Scientist: This site on the molybdopterin synthase sulfur carrier subunit from Pseudomonadota mixes hydrophobic strands with polar loops and charged side chains. How can a nanobody cover the greasy parts while satisfying the polar ones?

The target: MIKVLFFARLKEQLGESSISVELVDGSDTNTLKEKLLARGEQWLALNDEAILMAVNQNHLSQVVTLNNGDEVAFFPPVTGG

The starting nanobody: QVQLQESGGGLVQAGGSLRLSCAASGRTSSIYQMGWFRQAPGKEREFVATVILDADYTVYADFVKGRFTLSRDNAKNMVYLQMNSLKPEDTAVYYCGAANSDDGTIPASDIDYWGQGTQVTVSS

Backbone model:
């Protein structure tokens, strides 16, 4: 079970401040993102290359394996105002 | 407007510790995010750690690897960076940064306010 957090306009656009997601063993941050993108049209907001991600409070520059109890946060990019 | 003042930098031996402080003053109620960046000679300013104030949610750069801890004093608009197990490669000017919006990013280009920086030098 992975806890997923959304901040700022992502929270508002998705209607969620946090959700819990179940992933199979060996899943990674790509698997999580794909599962979120599949939830519906508003979730495509996560497909913006400027979206930032942190796992267990560590900002990521690469894909990492996710374990039960991990926390993943998504941050929106700065928009033009 | 917001002013940021860093303190606590200095010279320390490898393996040592320093505690940096950042005090925010002015229109601090508009600050959503506060954090630390650093810039070594000849390099770009890089993210170290930040806290999203409303959520009390802290994010660290991957290179920190548990050596640095960001904390804050909510009543004083103070953010601290406890730096342990310092290495010569941590030598840099450390900047406090703040953003007005939680739409801000971890890259330095989206920070709205900067302090003047405090030098940290780690000798071998």

Colleague: Every structure and binding effect here is computed rather than measured. Numbering runs sequentially along each chain, without an antibody scheme.

Scientist: In the binder, Val59 contacts target Ala54, His59 and Phe75, Thr105 grazes Val78, and Ile106 meets Leu52 and His59. What do Val59Asn, Thr105Phe and Ile106Thr do together?

Colleague: Predicted affinity falls, with no reliable pose, so the start remains the working design. Making two hydrophobic contacts polar may be costly, but no mutation is isolated.

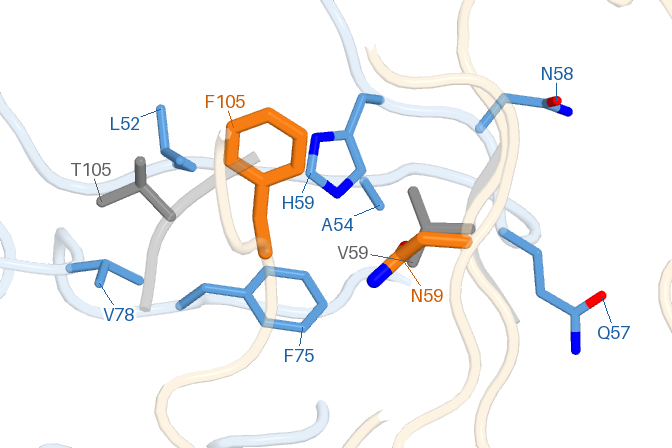
Val59Asn and Thr105Phe near target His59, Phe75 and Val78, with old side chains gray, new ones orange and target residues blue. Each close-up shows one of several predicted models, with close polar atoms joined by dashes; the text follows the consensus of the predictions, so the two can differ.

Scientist: Binder Asp103 forms a salt bridge with target Arg9. What about Asp103Ser?

Colleague: Predicted affinity is about unchanged, and Asp103 stays. Serine finds no stable partner, and binder Tyr57 loses its packing against target Glu71. The bridge seems to add little net benefit.

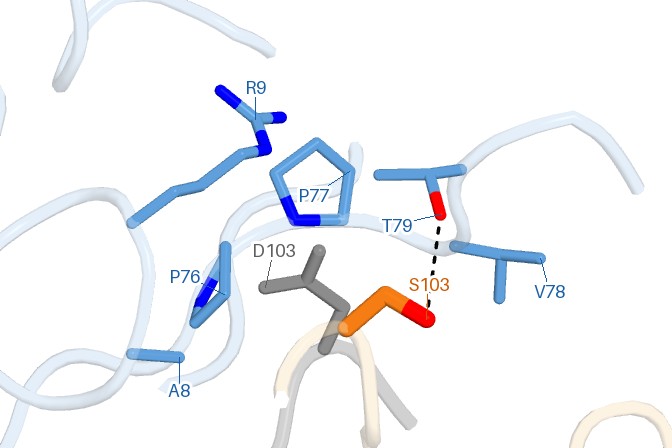
Asp103Ser near target Arg9 and Pro76.

Scientist: Binder Tyr57, in CDR2, touches target Leu5, Phe7, Gln57, Ala73 and Phe75, and both contacts and hydrogen-bonds Glu71. How does Tyr57Phe fare?

Colleague: Predicted affinity is lower, and the pose is uncertain. Only the hydroxyl is removed, which suggests that its bond to Glu71 matters.

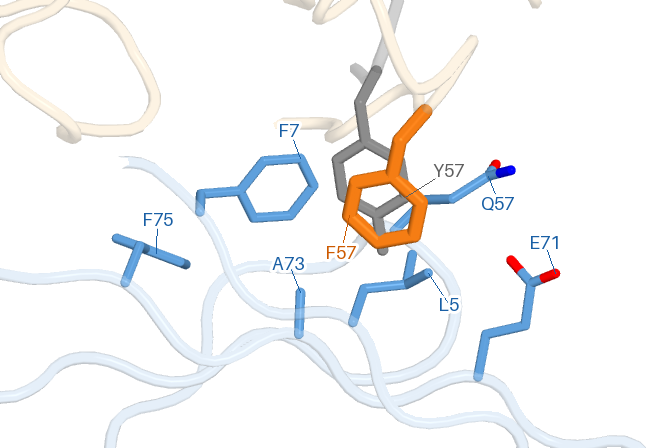
Tyr57Phe near target Phe7, Glu71 and Phe75.

Scientist: And Asp102Trp, where the binder's CDR3 aspartate rests against target Ala8?

Colleague: Predicted affinity falls. The indole may be too bulky there, though no dependable pose shows why.

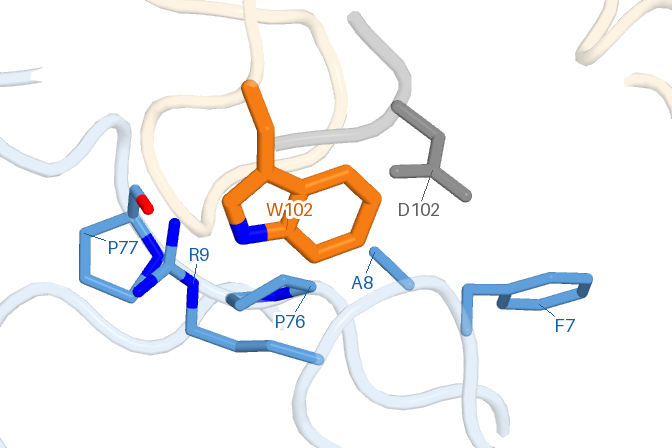
Asp102Trp near target Phe7, Ala8 and Arg9.

Scientist: Take Tyr57Trp, Asp103Phe and Gly104Tyr. They replace the partners of target Glu71 and Arg9, plus a glycine that skims target Pro76 and Val78.

Colleague: This variant has lower predicted affinity and cannot be placed confidently. Losing the Tyr57 hydroxyl could contribute, as could crowding from three larger side chains.

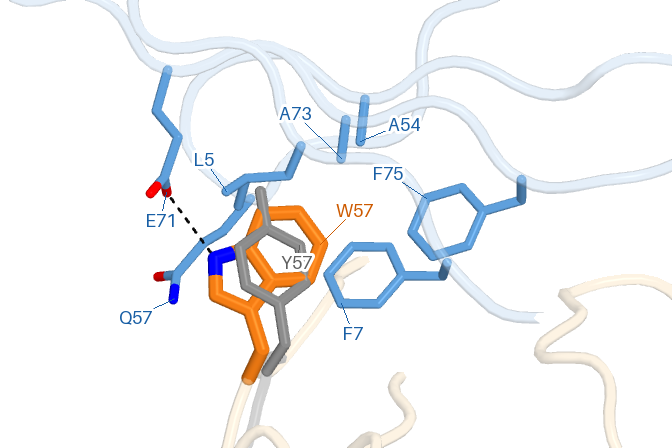
Tyr57Trp near target Leu5, Glu71 and Phe75.

Scientist: Binder Tyr32, in CDR1, brushes target Phe7 and Ala8. What if Tyr32Met accompanies Tyr57Leu, at the contact with the target's strands?

Colleague: Predicted affinity is lower, with the contacts unresolved. Leucine is hydrophobic, but probably cannot replace both the ring and the hydroxyl of Tyr57.

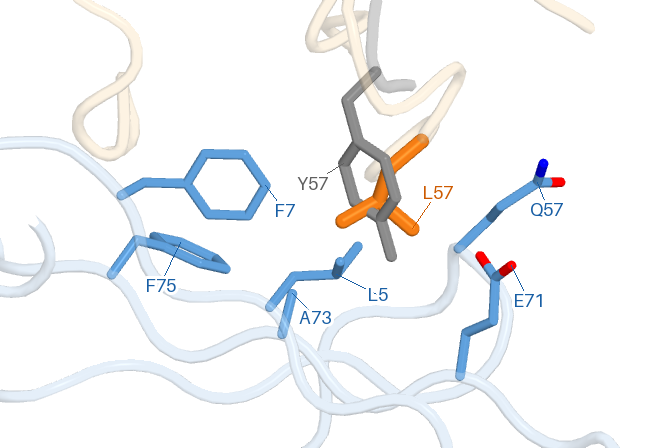
Tyr57Leu near target Leu5, Phe7 and Glu71.

Scientist: Suppose Tyr32Met comes instead with Asp103Leu and Thr105Met, altering the bridge to target Arg9 and the light touch on Val78?

Colleague: Predicted affinity holds roughly level, and the variant is not kept. Met32 makes no lasting contact, Leu103 meets target Pro76 and Val78, and Met105 reaches Leu52 and His59. Lost packing, of binder Ile106 against Leu52 and Tyr57 against Glu71, may offset those gains.

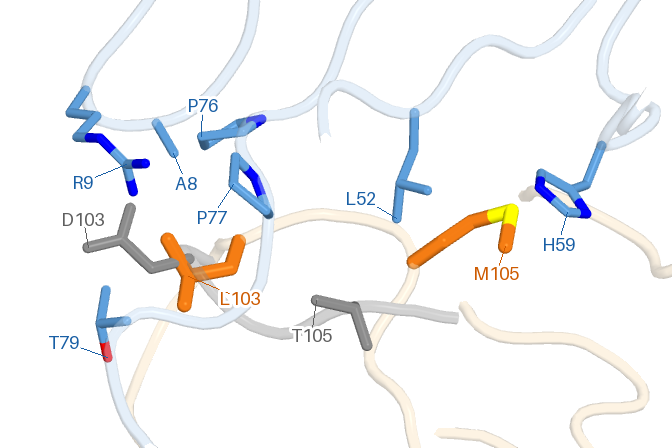
Asp103Leu and Thr105Met near target Leu52, His59 and Pro76.

Scientist: How about Tyr32Lys, Tyr57Phe and Asp103Val, at the positions touching target Phe7, Glu71 and Arg9?

Colleague: Predicted affinity falls, and no clear pose emerges. Tyr57Phe is unfavorable alone, so it may be explanation enough.

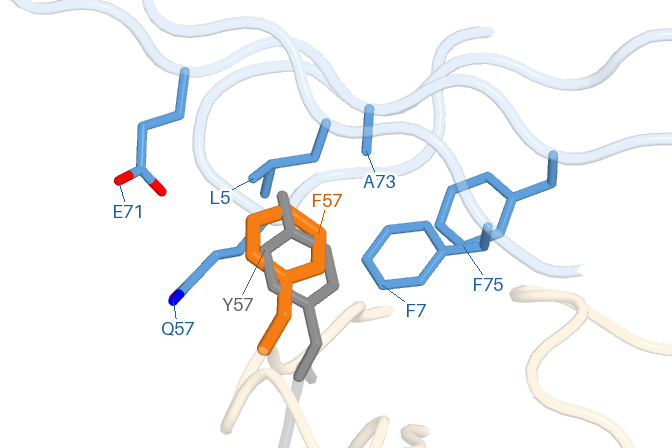
Tyr57Phe near target Gln57, Glu71 and Ala73.

Scientist: Tyr57Ile and Ile106Ser change that same tyrosine and the contact with target Leu52 and His59. What follows?

Colleague: Lower predicted affinity, without a trustworthy pose. Both mutations shrink the hydrophobic surface and one removes the Glu71 partner, so either could be responsible.

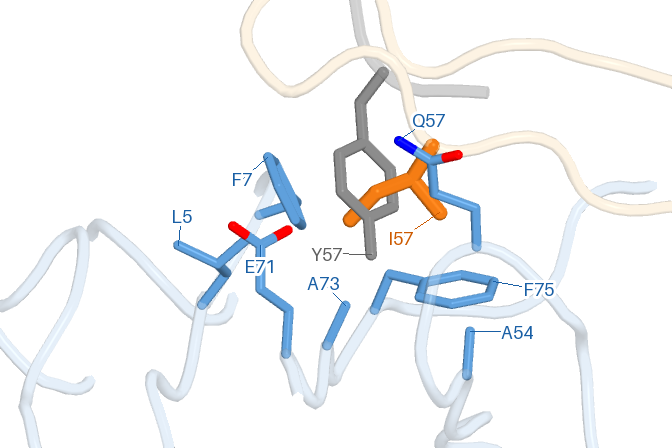
Tyr57Ile near target Phe7, Glu71 and Phe75.

Scientist: What does Asp103Val do alone, in place of the bridge to target Arg9?

Colleague: Predicted affinity barely moves, so the start is still the working design. Valine lies against target Pro76, Pro77 and Val78, while binder Tyr57 loses its Glu71 packing. The exchange appears about even.

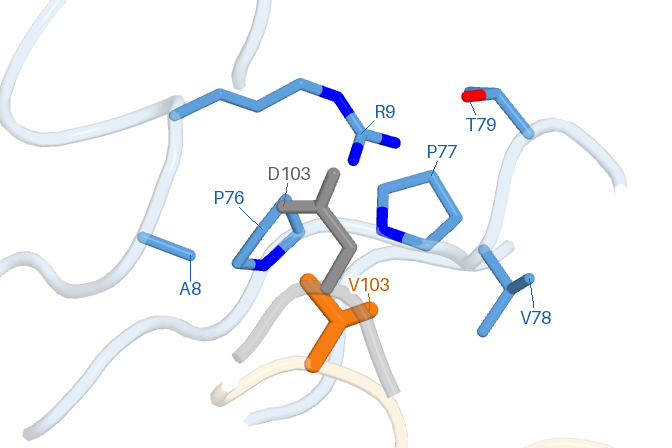
Asp103Val near target Pro76, Pro77 and Val78.

Scientist: And Gly104Leu, at the CDR3 glycine that hardly reaches target Pro76 and Val78?

Colleague: Predicted affinity rises, and this becomes the working design. Leucine settles against target Leu52 and Phe75, probably burying hydrophobic surface that glycine cannot cover. Binder Asp103 also gains Val78, although Ile52, Tyr57 and Val59 lose packing against target Phe7, Glu71 and Ala54, respectively.

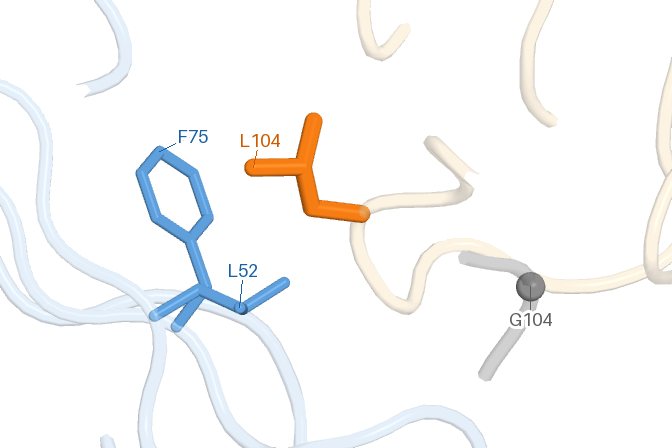
Gly104Leu near target Leu52 and Phe75.

Scientist: With binder Asp102 against target Ala8, and Leu104 against Leu52 and Phe75, what do Asp102Tyr and Leu104Lys do?

Colleague: Predicted affinity is far lower, and the placement is unreliable. A charge on that hydrophobic patch is plausibly costly, but tyrosine may share the blame, given the tryptophan result at 102.

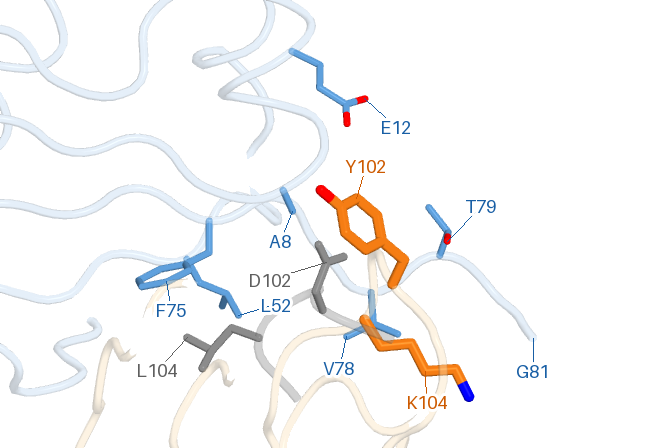
Leu104Lys and Asp102Tyr near target Ala8, Leu52 and Phe75.

Scientist: Consider Ser101Asp, Asp103Ser and Ile106Val. Binder Ser101 has no regular partner, and Ile106 touches target His59. Asp103 now bridges to Arg9, contacts Val78 and hydrogen-bonds the Thr79 backbone.

Colleague: Predicted affinity is higher, and all three carry forward. Asp101 meets target Val78, Ser103 touches Pro76 and hydrogen-bonds its backbone, and Val106 contacts Leu52 and His59. Binder Val59 regains target Ala54. CDR3 may fit the target's terminal loop better, but the credit belongs to the set, since Asp103Ser alone is neutral in the starting design.

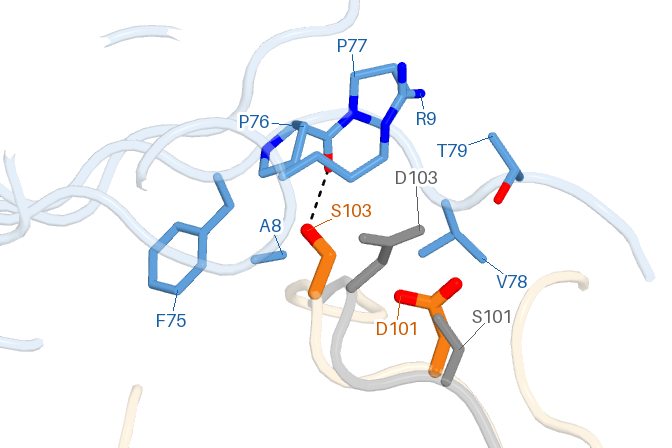
Asp103Ser and Ser101Asp near target Pro76, Val78 and Thr79.

Scientist: Binder Ala55, in CDR2, sits against target Phe7. What happens with Ala55Trp?

Colleague: Predicted affinity falls sharply, leaving no credible pose. An aromatic neighbor does not guarantee stacking, and tryptophan may simply lack room.

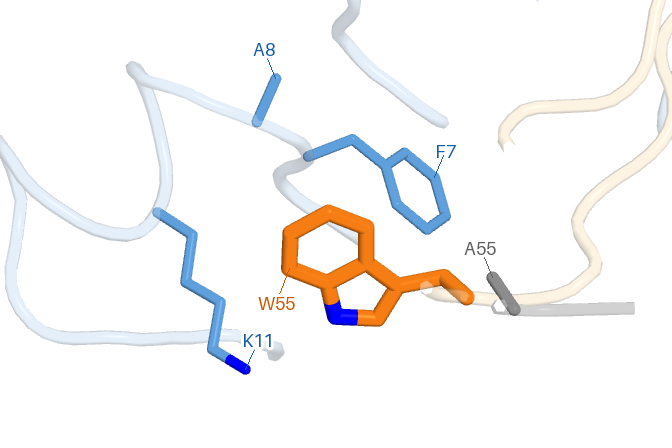
Ala55Trp near target Phe7, Ala8 and Lys11.

Scientist: What about Ser103Gln and Leu104Met, changing the residues that bond to the target's Pro76 backbone and cover Leu52 and Phe75?

Colleague: Predicted affinity is much lower, so the working design stands. Met104 keeps both partners, and Gln103 touches target Pro76, Pro77 and Val78 without the backbone bond. Binder Asp62 and Asp101 lose target Leu60 and Val78, respectively. The missing bond or the two more flexible side chains could explain the loss.

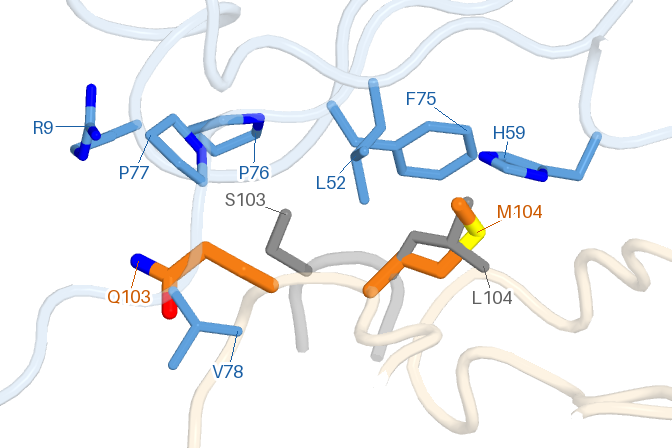
Ser103Gln and Leu104Met near target Leu52, Phe75 and Pro76.

Scientist: And Met34Val with Ala55Asp? Binder Met34, in CDR1, has no consistent target contact, while Ala55 touches Phe7.

Colleague: Predicted affinity rises, and both are kept. Asp55 retains Phe7 and forms a salt bridge with Lys11 on a target helix, while Val34 has no stable partner. Binder Asp101 gains a hydrogen bond to the target's Thr79 backbone, and Thr105 gains packing against Val78. Binder Val59, Asp62 and Val106 lose target Ala54, Leu60 and Leu52, respectively. The bridge is a plausible cause, but an indirect effect of Val34 cannot be excluded.

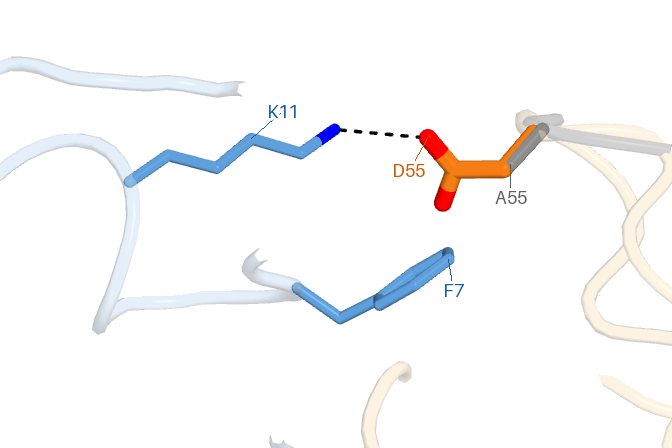
Ala55Asp near target Phe7 and Lys11.

Scientist: Which design comes out best overall?

Colleague: The one carrying Met34Val, Ala55Asp, Ser101Asp, Asp103Ser, Gly104Leu and Ile106Val. Its predicted affinity is far higher than the start's, with moderate confidence in the modelled interface.

Its sequence: QVQLQESGGGLVQAGGSLRLSCAASGRTSSIYQVGWFRQAPGKEREFVATVILDDDYTVYADFVKGRFTLSRDNAKNMVYLQMNSLKPEDTAVYYCGAANDDSLTVPASDIDYWGQGTQVTVSS

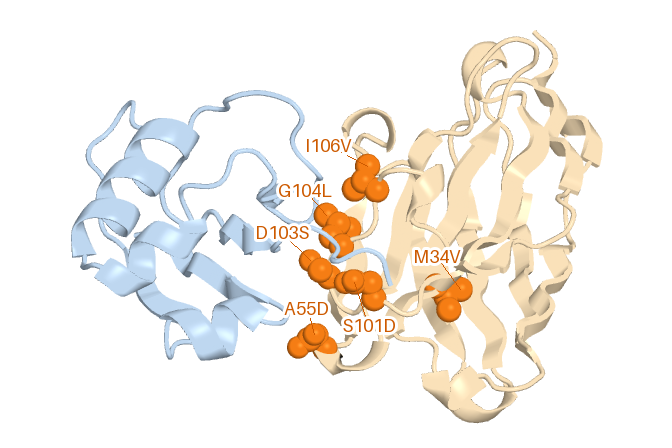
The final complex, with the target pale blue, the binder pale orange and side chains that differ from the start as orange spheres.

Scientist: So what does this target want from a binder?

Colleague: The predictions favor hydrophobic cover for its strands, with polar partners around them. On the binder, that means tyrosine at 57, with its ring on the strands and its hydroxyl at target Glu71, and leucine at 104 against Leu52 and Phe75, the only gain traced to a single mutation. Binder Thr58 and Tyr60 add backbone hydrogen bonds to the target's Gln57 loop, while aliphatic residues at 52, 59 and 106 cover Phe75 and His59.

In combination with other mutations, the predictions also favor short polar side chains: Asp55 beside target Lys11, Asp101 at Thr79 and Ser103 at the Pro76 backbone. They disfavor replacing binder Tyr57 or putting bulky aromatics at 55 or 102. Less certainly, because these mutations come in groups, they argue against lysine at 104, polar residues at 59 and 106, and glutamine at 103 paired with methionine at 104.